Scientist: The target is an inorganic diphosphatase with this sequence: MQEFTDAKTFLGKMVHIKIDRPKGSSHPKSPDLIYKVNYGYVPDVKAPDGDELDAYLLGVDKPVEEFVGVCIAVIHRTNDNDDKLIIVPEGKEYSDEEIRELTYFQEQYFKSEIIRK

The starting binder is a nanobody: QVQLQESGGGLVQPGGSLRLSCAASGFTFSDSLMSWVRQAPGEGREWVSSIVGSRGYKYYADSVKGRFTIARDNVKNTLYLLMDSLKSDDTAVYYCAKSYSFTRGNVDADYWGQGTQVTVSS

Modelled complex:
């Protein structure tokens, strides 16, 4: 069974992500949704919903196209199987409250838990 | 289907050099995280080096830094490990690995090659 990878397996590890929603960009189907942080996905990894495994990049103020950072947390949306990685520059730490604040622009519409290693 | 095939191992004297190759297919090579991982007799697997992303960020274990160089050829879909100044404790089976993540010191890759033996013997 290798249709997707469990997001929790990334906790504590260095992860390469591609950014398809750079900081400051708008959502293509919801132009009023502005990404307050860089947002993207882990290449070649599928989430349970059939789409790529998505990731937030915190702590990088410039819009970027890709990044290698540490997965410090997973946002587990409890109403579906759609997990999001929280990726930060190596050595950076964020509290659950800080993660919530930085991802609120999108996560406010979902119930979720923050999972740590 | 991800396929990885290592080559280039062999017997070499201390202080010598080797170049390992890993032919890769079945995924987008230029964007991938590729690693070399080695396993000495009676030991666990030890992360050696990783190269990641289109910009080719390179990472090395402290034990090989300055002696080994990871590189890749995105035209030939081939990963390389250039090993210089080889020591007896570099003797190991070297695996080419594809993963979605790594940890300094240890790595469990998602896909492994068959391995190529490197033996450094006086």
């Amino acid at each position: 069974m290798q249709e997707f990878t469990d997001a929790k397996t990334f906790l504590g590890k260095m992860v390469h992500i591609k950014i398809d929603r750079p900081k400051g960009s708008s959502h293509p189907k919801s132009p009023d949704l502005i990404y307050k942080v860089n947002y993207g996905y882990v290449p070649d990894v599928k989430a349970p919903d059939g789409d790529e495994l998505d990731a937030y990049l915190l702590g990088v103020d410039k819009p970027v196209e890709e990044f290698v950072g540490v997965c410090i947390a997973v946002i587990h949306r409890t109403n579906d199987n759609d997990d999001k990685l929280i990726i930060v520059p190596e050595g950076k730490e964020y509290s659950d409250e800080e993660i919530r604040e930085l991802t609120y622009f999108q996560e406010q519409y979902f119930k979720s838990e923050i999972i740590r290693k | 289907q991800v396929q990885l095939q290592e080559s280039g191992g062999g017997l070499v004297q201390p202080g010598g050099s080797l170049r390992l190759s890993c032919a890769a297919s079945g995924f987008t090579f230029s964007d991938s995280l590729m690693s070399w991982v080695r396993q000495a007799p009676g030991e666990g697997r030890e992360w050696v080096s990783s190269i990641v992303g289109s910009r080719g960020y390179k990472y090395y274990a402290d034990s090989v830094k300055g002696r080994f160089t990871i590189a890749r050829d995105n035209v030939k879909n081939t990963l390389y490990l250039l090993m210089d100044s080889l020591k007896s404790d570099d003797t190991a089976v070297y695996y080419c690995a594809k993963s979605y993540s790594f940890t300094r010191g240890n790595v469990d890759a998602d896909y492994w090659g068959q391995g190529t033996q490197v033996t450094v013997s006086s």

Where do they meet?

Colleague: Every structure and binding effect we discuss is computed, not measured. The site centres on the target's strand residues K13 to H16, K18, E66 and V68, along with F10 in a helix and the loop from V42 to V45.

In the binder's CDR3, Y100 and S101 rest against target F10, while F102 forms a backbone-to-backbone hydrogen bond with target M14. CDR2 covers target H16, E66 and V68, and D31 in CDR1 makes a salt bridge with target K18.

Scientist: What does D110T do in the binder's CDR3?

Colleague: Predicted affinity decreases. D110 has no steady contact with the target, and the mutant cannot be placed reliably, so the contacts offer no explanation. The starting design remains the current lead.

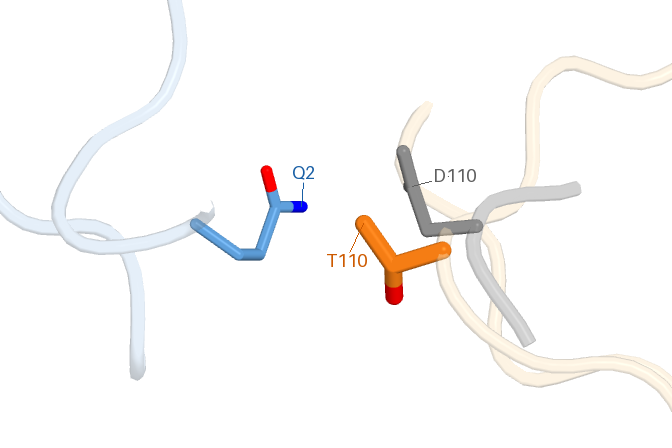
D110T is laid onto the earlier pose near target Q2, with the old side chain gray, the new one orange and target residues blue. These views use one predicted model apiece and draw its polar contacts as dashes; the text goes by what most predictions agree on, which may be fewer bonds.

Scientist: And F102V, in the same loop?

Colleague: It is predicted to weaken binding. Phenylalanine lies against target M14, a good match of aromatic ring and flexible, nonpolar side chain. Valine may be too short to replace it, though the mutant's pose is uncertain.

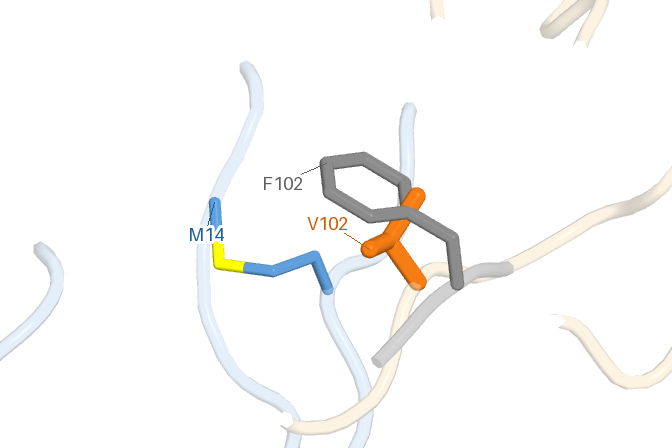
F102V is overlaid on the earlier pose beside target M14.

Scientist: What about V52W in CDR2?

Colleague: That is predicted to destabilize the complex. Valine sits against target H16 and V68, whereas tryptophan yields no dependable pose. Its large ring system may crowd the strands.

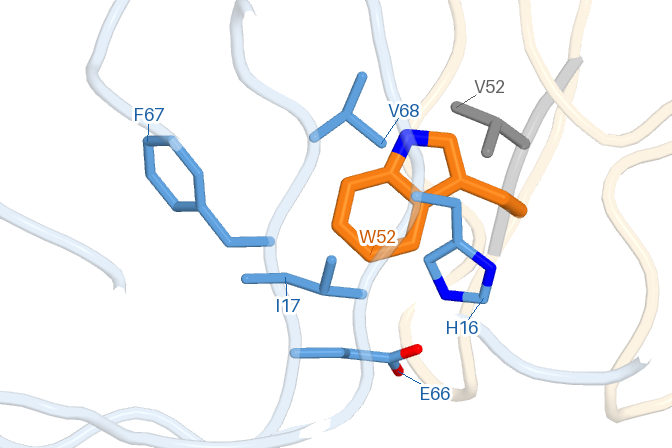
V52W is shown with target H16, E66 and V68.

Scientist: How does F102I fare?

Colleague: Predicted affinity falls, and the binding geometry is unclear. Isoleucine is still hydrophobic, which suggests that the contact with target M14 also depends on phenylalanine's shape or reach.

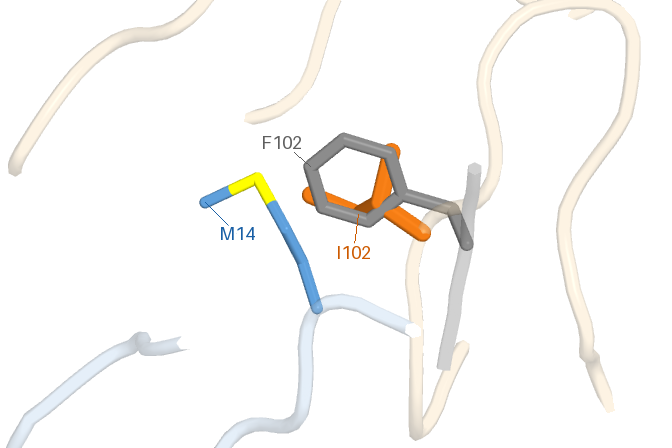
F102I appears beside target M14.

Scientist: Suppose CDR3 takes S99T, S101T and N106D together?

Colleague: They are predicted to weaken binding. Of the original residues, only S101 steadily touches the target, at F10 and K13. With no trustworthy pose and all three changed at once, none can be singled out.

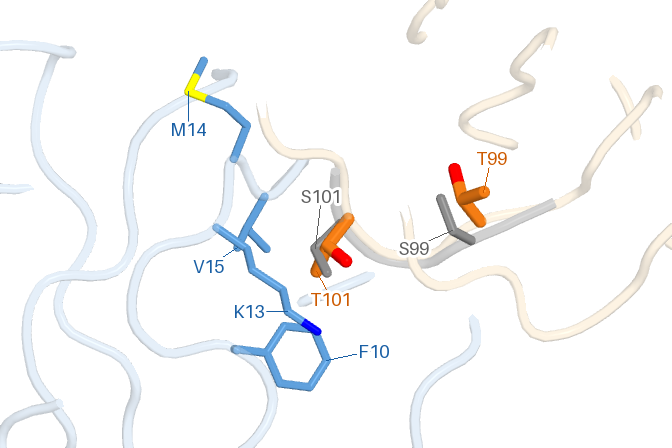
S101T and S99T are shown with target F10, K13, M14 and V15.

Scientist: And T28V in CDR1, with S101R and R104S in CDR3?

Colleague: Predicted affinity decreases. T28 has no lasting contact, but R104S removes the charge behind a salt bridge to target E90, and S101R puts a long, positive side chain near target K13. Either might hurt, though the mutant's placement is unresolved.

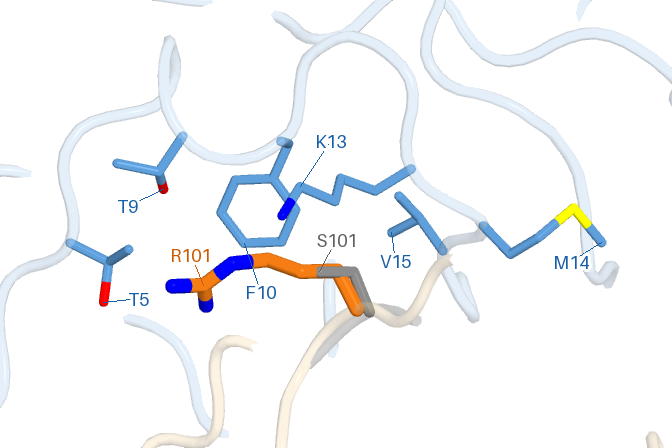
S101R is drawn among target residues including F10, K13 and V15.

Scientist: What happens with V52L and Y57H in CDR2, plus T103S in CDR3?

Colleague: Predicted affinity increases, and this mutant becomes the current lead. L52 keeps valine's contacts with target H16 and V68 and also reaches E66. H57 gives up tyrosine's faint contact with target V68. S103 grazes target K13, where threonine grazes both G12 and K13.

Elsewhere, binder Y100 gains a backbone-to-backbone hydrogen bond with target H16, binder L33 meets that same histidine, and binder F102 reaches target V68. The binder loses R55's hydrogen bond to target E66, Y100's packing with target D44 and S101's with target K13. It may sit better along the strand, but no single substitution earns the credit.

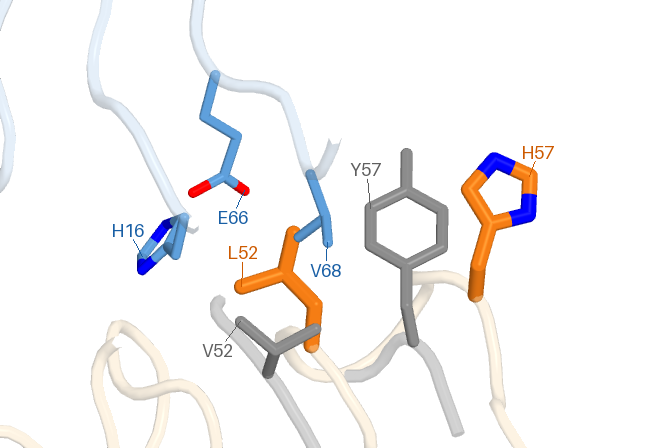
V52L and Y57H are shown with target H16, E66 and V68.

Scientist: What if S103T restores that threonine?

Colleague: It is predicted to weaken binding, so serine stays. Threonine presses against target K13 where serine only brushes it, so the amount of contact doesn't explain the result.

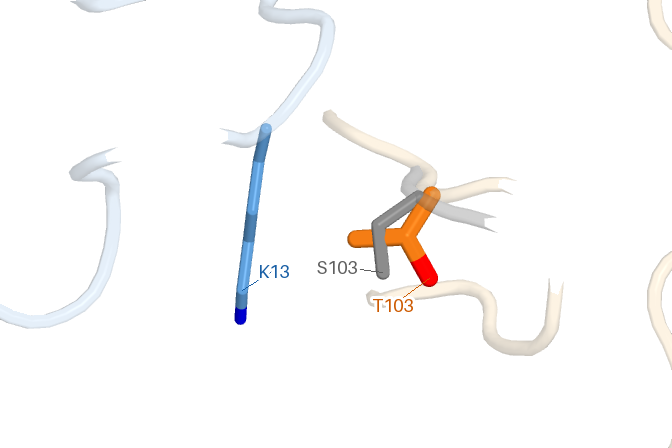
S103T appears next to target K13.

Scientist: And L52A in CDR2?

Colleague: This is predicted to strengthen binding, and it carries forward. Leucine contacts target H16, E66 and V68, while alanine just skims V68. A small residue may let the surrounding loops settle more comfortably, which would also fit the tryptophan result.

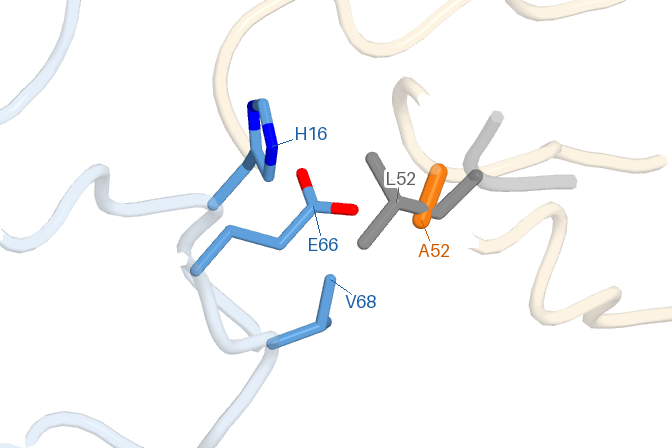
L52A is drawn with target H16, E66 and V68.

Scientist: With A52 in place, what does S103T do?

Colleague: Predicted affinity is essentially unchanged, and the current lead keeps serine. Threonine again makes fuller contact with target K13, but its earlier penalty is absent in this background.

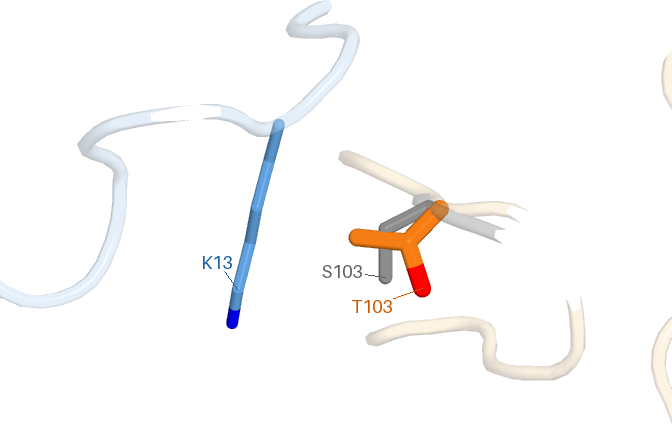
S103T is shown beside target K13.

Scientist: How about R55K in CDR2, with F102L and D108E in CDR3?

Colleague: Together they are predicted to destabilize the complex greatly. In the current lead, R55 has a backbone hydrogen bond with target E66, F102 lies against target M14 and V68, and D108 forms a salt bridge with target K13. The mutant has no reliable pose. Each substitution preserves charge or hydrophobicity, so shape probably matters, but their effects can't be separated.

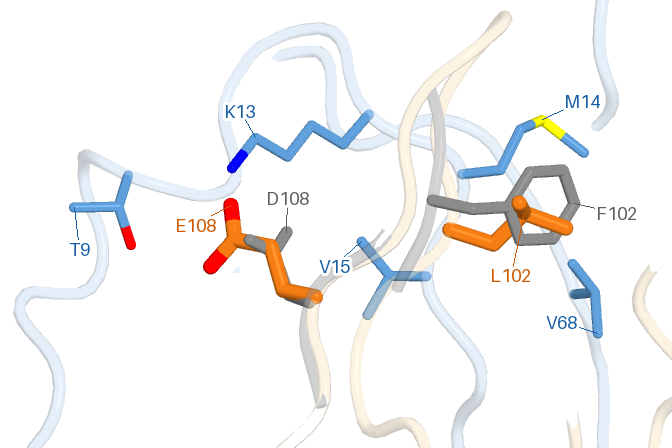
F102L and D108E are overlaid on the earlier pose near target K13, M14 and V68.

Scientist: What does D110T do in the current lead?

Colleague: It is predicted to stabilize the complex, and it is kept. Both residues only graze target D44, so removing a negative charge near that aspartate may ease repulsion. In the starting design, where this substitution lowers predicted affinity, position 110 has no steady target contact, so there may be little repulsion to relieve.

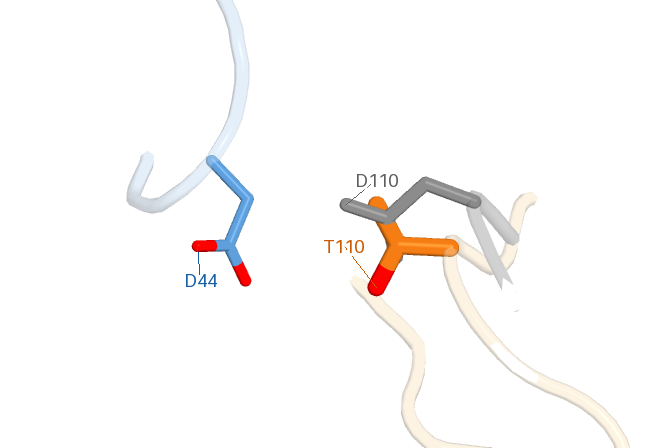
D110T is shown near target D44.

Scientist: Turning to CDR1, what about L33H?

Colleague: Predicted affinity drops sharply. Histidine contacts target H16 just as leucine does. Binder G53 gains a backbone hydrogen bond to target E66, while binder S103 loses the packing it now has with target K13. Those shifts hardly explain so large a drop, but burying a polar ring in place of leucine may be costly.

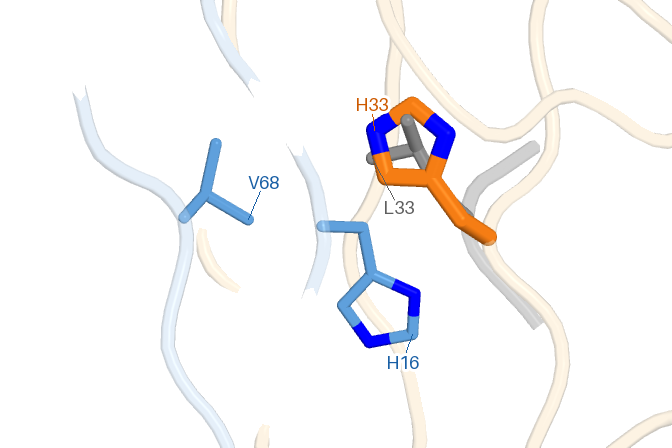
L33H is drawn with target H16 and V68.

Scientist: And L33Q?

Colleague: It is predicted to weaken binding severely. Leucine's contact with target H16 gives way to an uncertain pose. Glutamine and histidine are both polar, which suggests that this spot favors a nonpolar side chain.

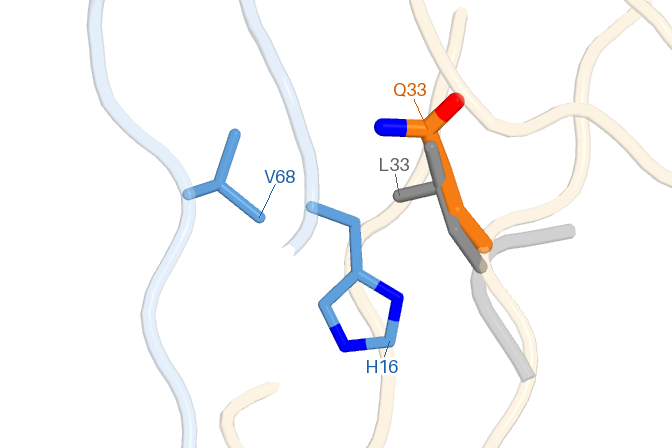
L33Q appears with target H16 and V68.

Scientist: What comes of combining A52V, S101A and T110D?

Colleague: A large decrease in predicted affinity, with no convincing pose. The mutant adds bulk near target V68, removes the hydroxyl from a serine lying against target F10 and V15, and returns a negative charge near target D44. Any of these could contribute.

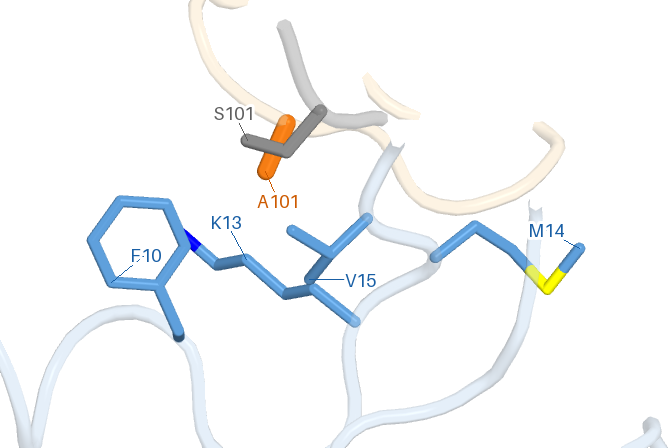
S101A is shown with target F10, K13, M14 and V15.

Scientist: What about S101T alone?

Colleague: Predicted affinity holds about level, so serine stays. Threonine keeps the contacts with target F10 and V15 and adds K13. Binder R55 gains a backbone hydrogen bond to target E66, while binder Y59 loses contact with target M14. There seems to be room here for an extra methyl group.

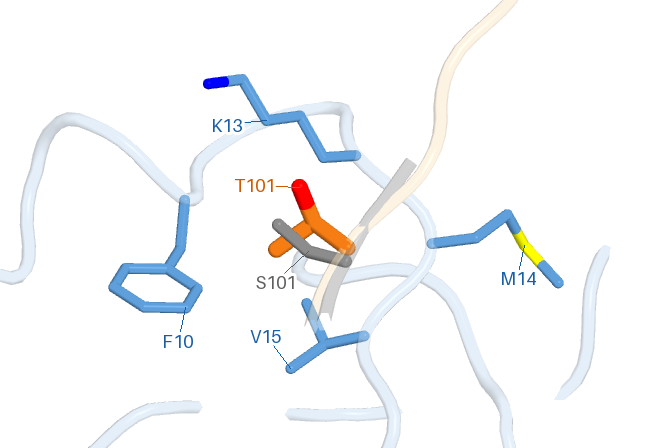
S101T is drawn with target F10, K13, M14 and V15.

Scientist: And S103T, now that T110 is present?

Colleague: It makes no appreciable difference to predicted binding and isn't adopted. Both residues rest against target K13 here. Binder R55 again picks up its hydrogen bond to target E66, without evident benefit.

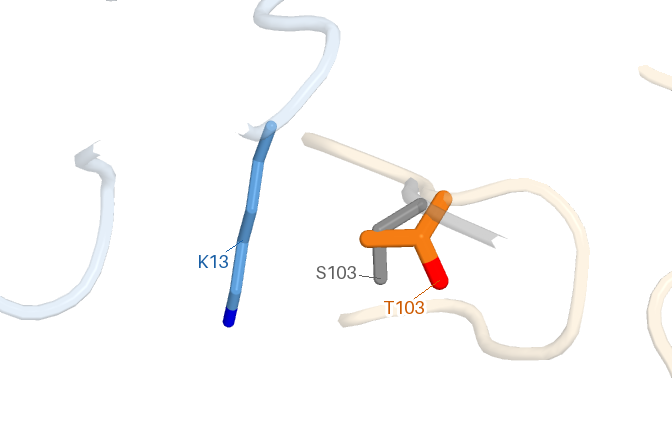
S103T is pictured with target K13.

Scientist: How do D31Y, S101V and T110Y fare together?

Colleague: They are predicted to destabilize the complex markedly. D31Y removes the charge that pairs with target K18, S101V puts a branched, nonpolar residue by target F10 and V15, and T110Y adds bulk near target D44. The pose is unreliable, and the blame can't be divided.

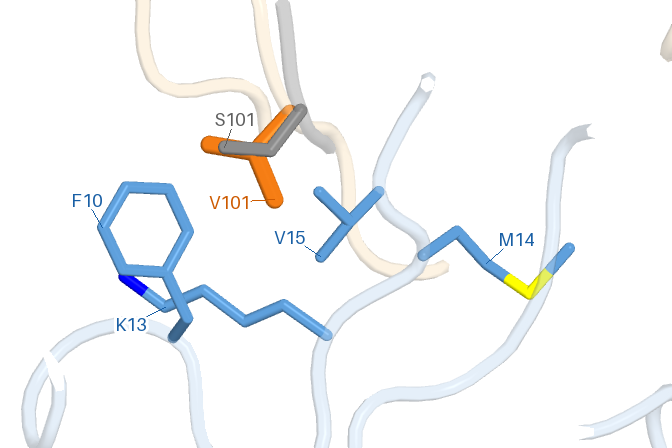
S101V appears with target F10, K13, M14 and V15.

Scientist: And F102L by itself?

Colleague: Predicted affinity decreases steeply. Leucine retains the backbone hydrogen bond with target M14 but loses phenylalanine's packing against M14 and V68. That points to the ring's packing as a major contribution, and this substitution might be enough to explain the earlier result with R55K and D108E.

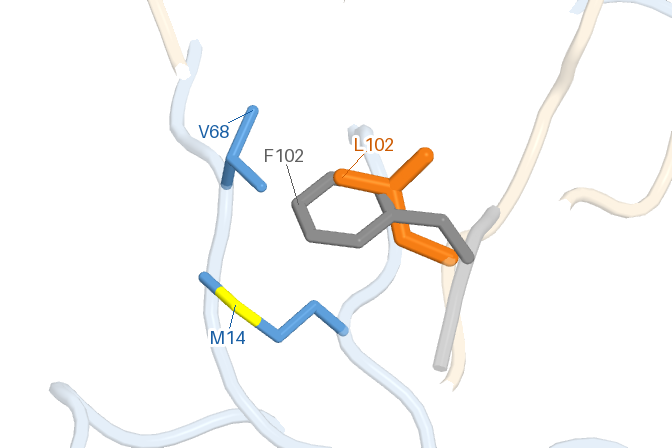
F102L is shown with target M14 and V68.

Scientist: Which design comes out best overall?

Colleague: The current lead, which carries V52A, Y57H, T103S and D110T relative to the start. Its predicted binding is far stronger, and its interface is modelled with confidence.

Its sequence is: QVQLQESGGGLVQPGGSLRLSCAASGFTFSDSLMSWVRQAPGEGREWVSSIAGSRGHKYYADSVKGRFTIARDNVKNTLYLLMDSLKSDDTAVYYCAKSYSFSRGNVDATYWGQGTQVTVSS

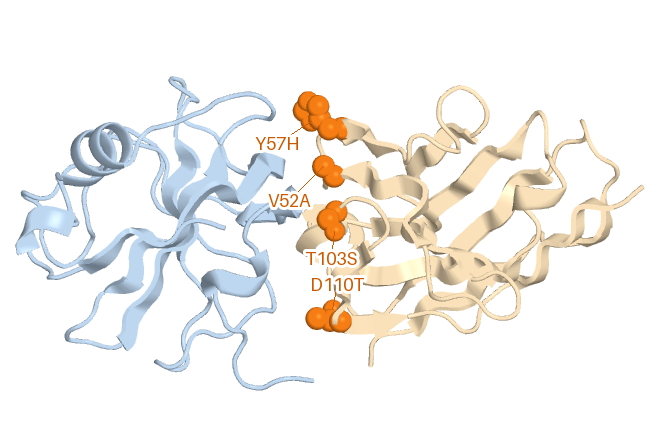
The whole final complex shows the target in pale blue and the binder in pale orange, with side chains that differ from the start as orange spheres.

Scientist: So what does this target want from a binder?

Colleague: The predictions favor a CDR3 that pairs with the target's strand, backbone to backbone, through Y100 to target H16 and F102 to target M14. Aromatic side chains cover the nearby nonpolar surface: Y100 lies on target F10, V42 and V45, while F102 and CDR2's Y59 share target M14 and V68. Of these aromatics only F102 is varied, and valine, isoleucine and leucine all fall short.

Around that core, they favor nonpolar leucine at binder position 33, small alanine at 52, and serine at 101 and 103, where threonine is tolerated in the final background. Neutral threonine suits 110 once the other substitutions are present. Salt bridges join binder D31, K98 and D108 to target K18, D44 and K13 respectively, though no mutant isolates their value.

The predictions argue against a polar residue at 33, a bulky ring at 52 and losing the phenylalanine at 102.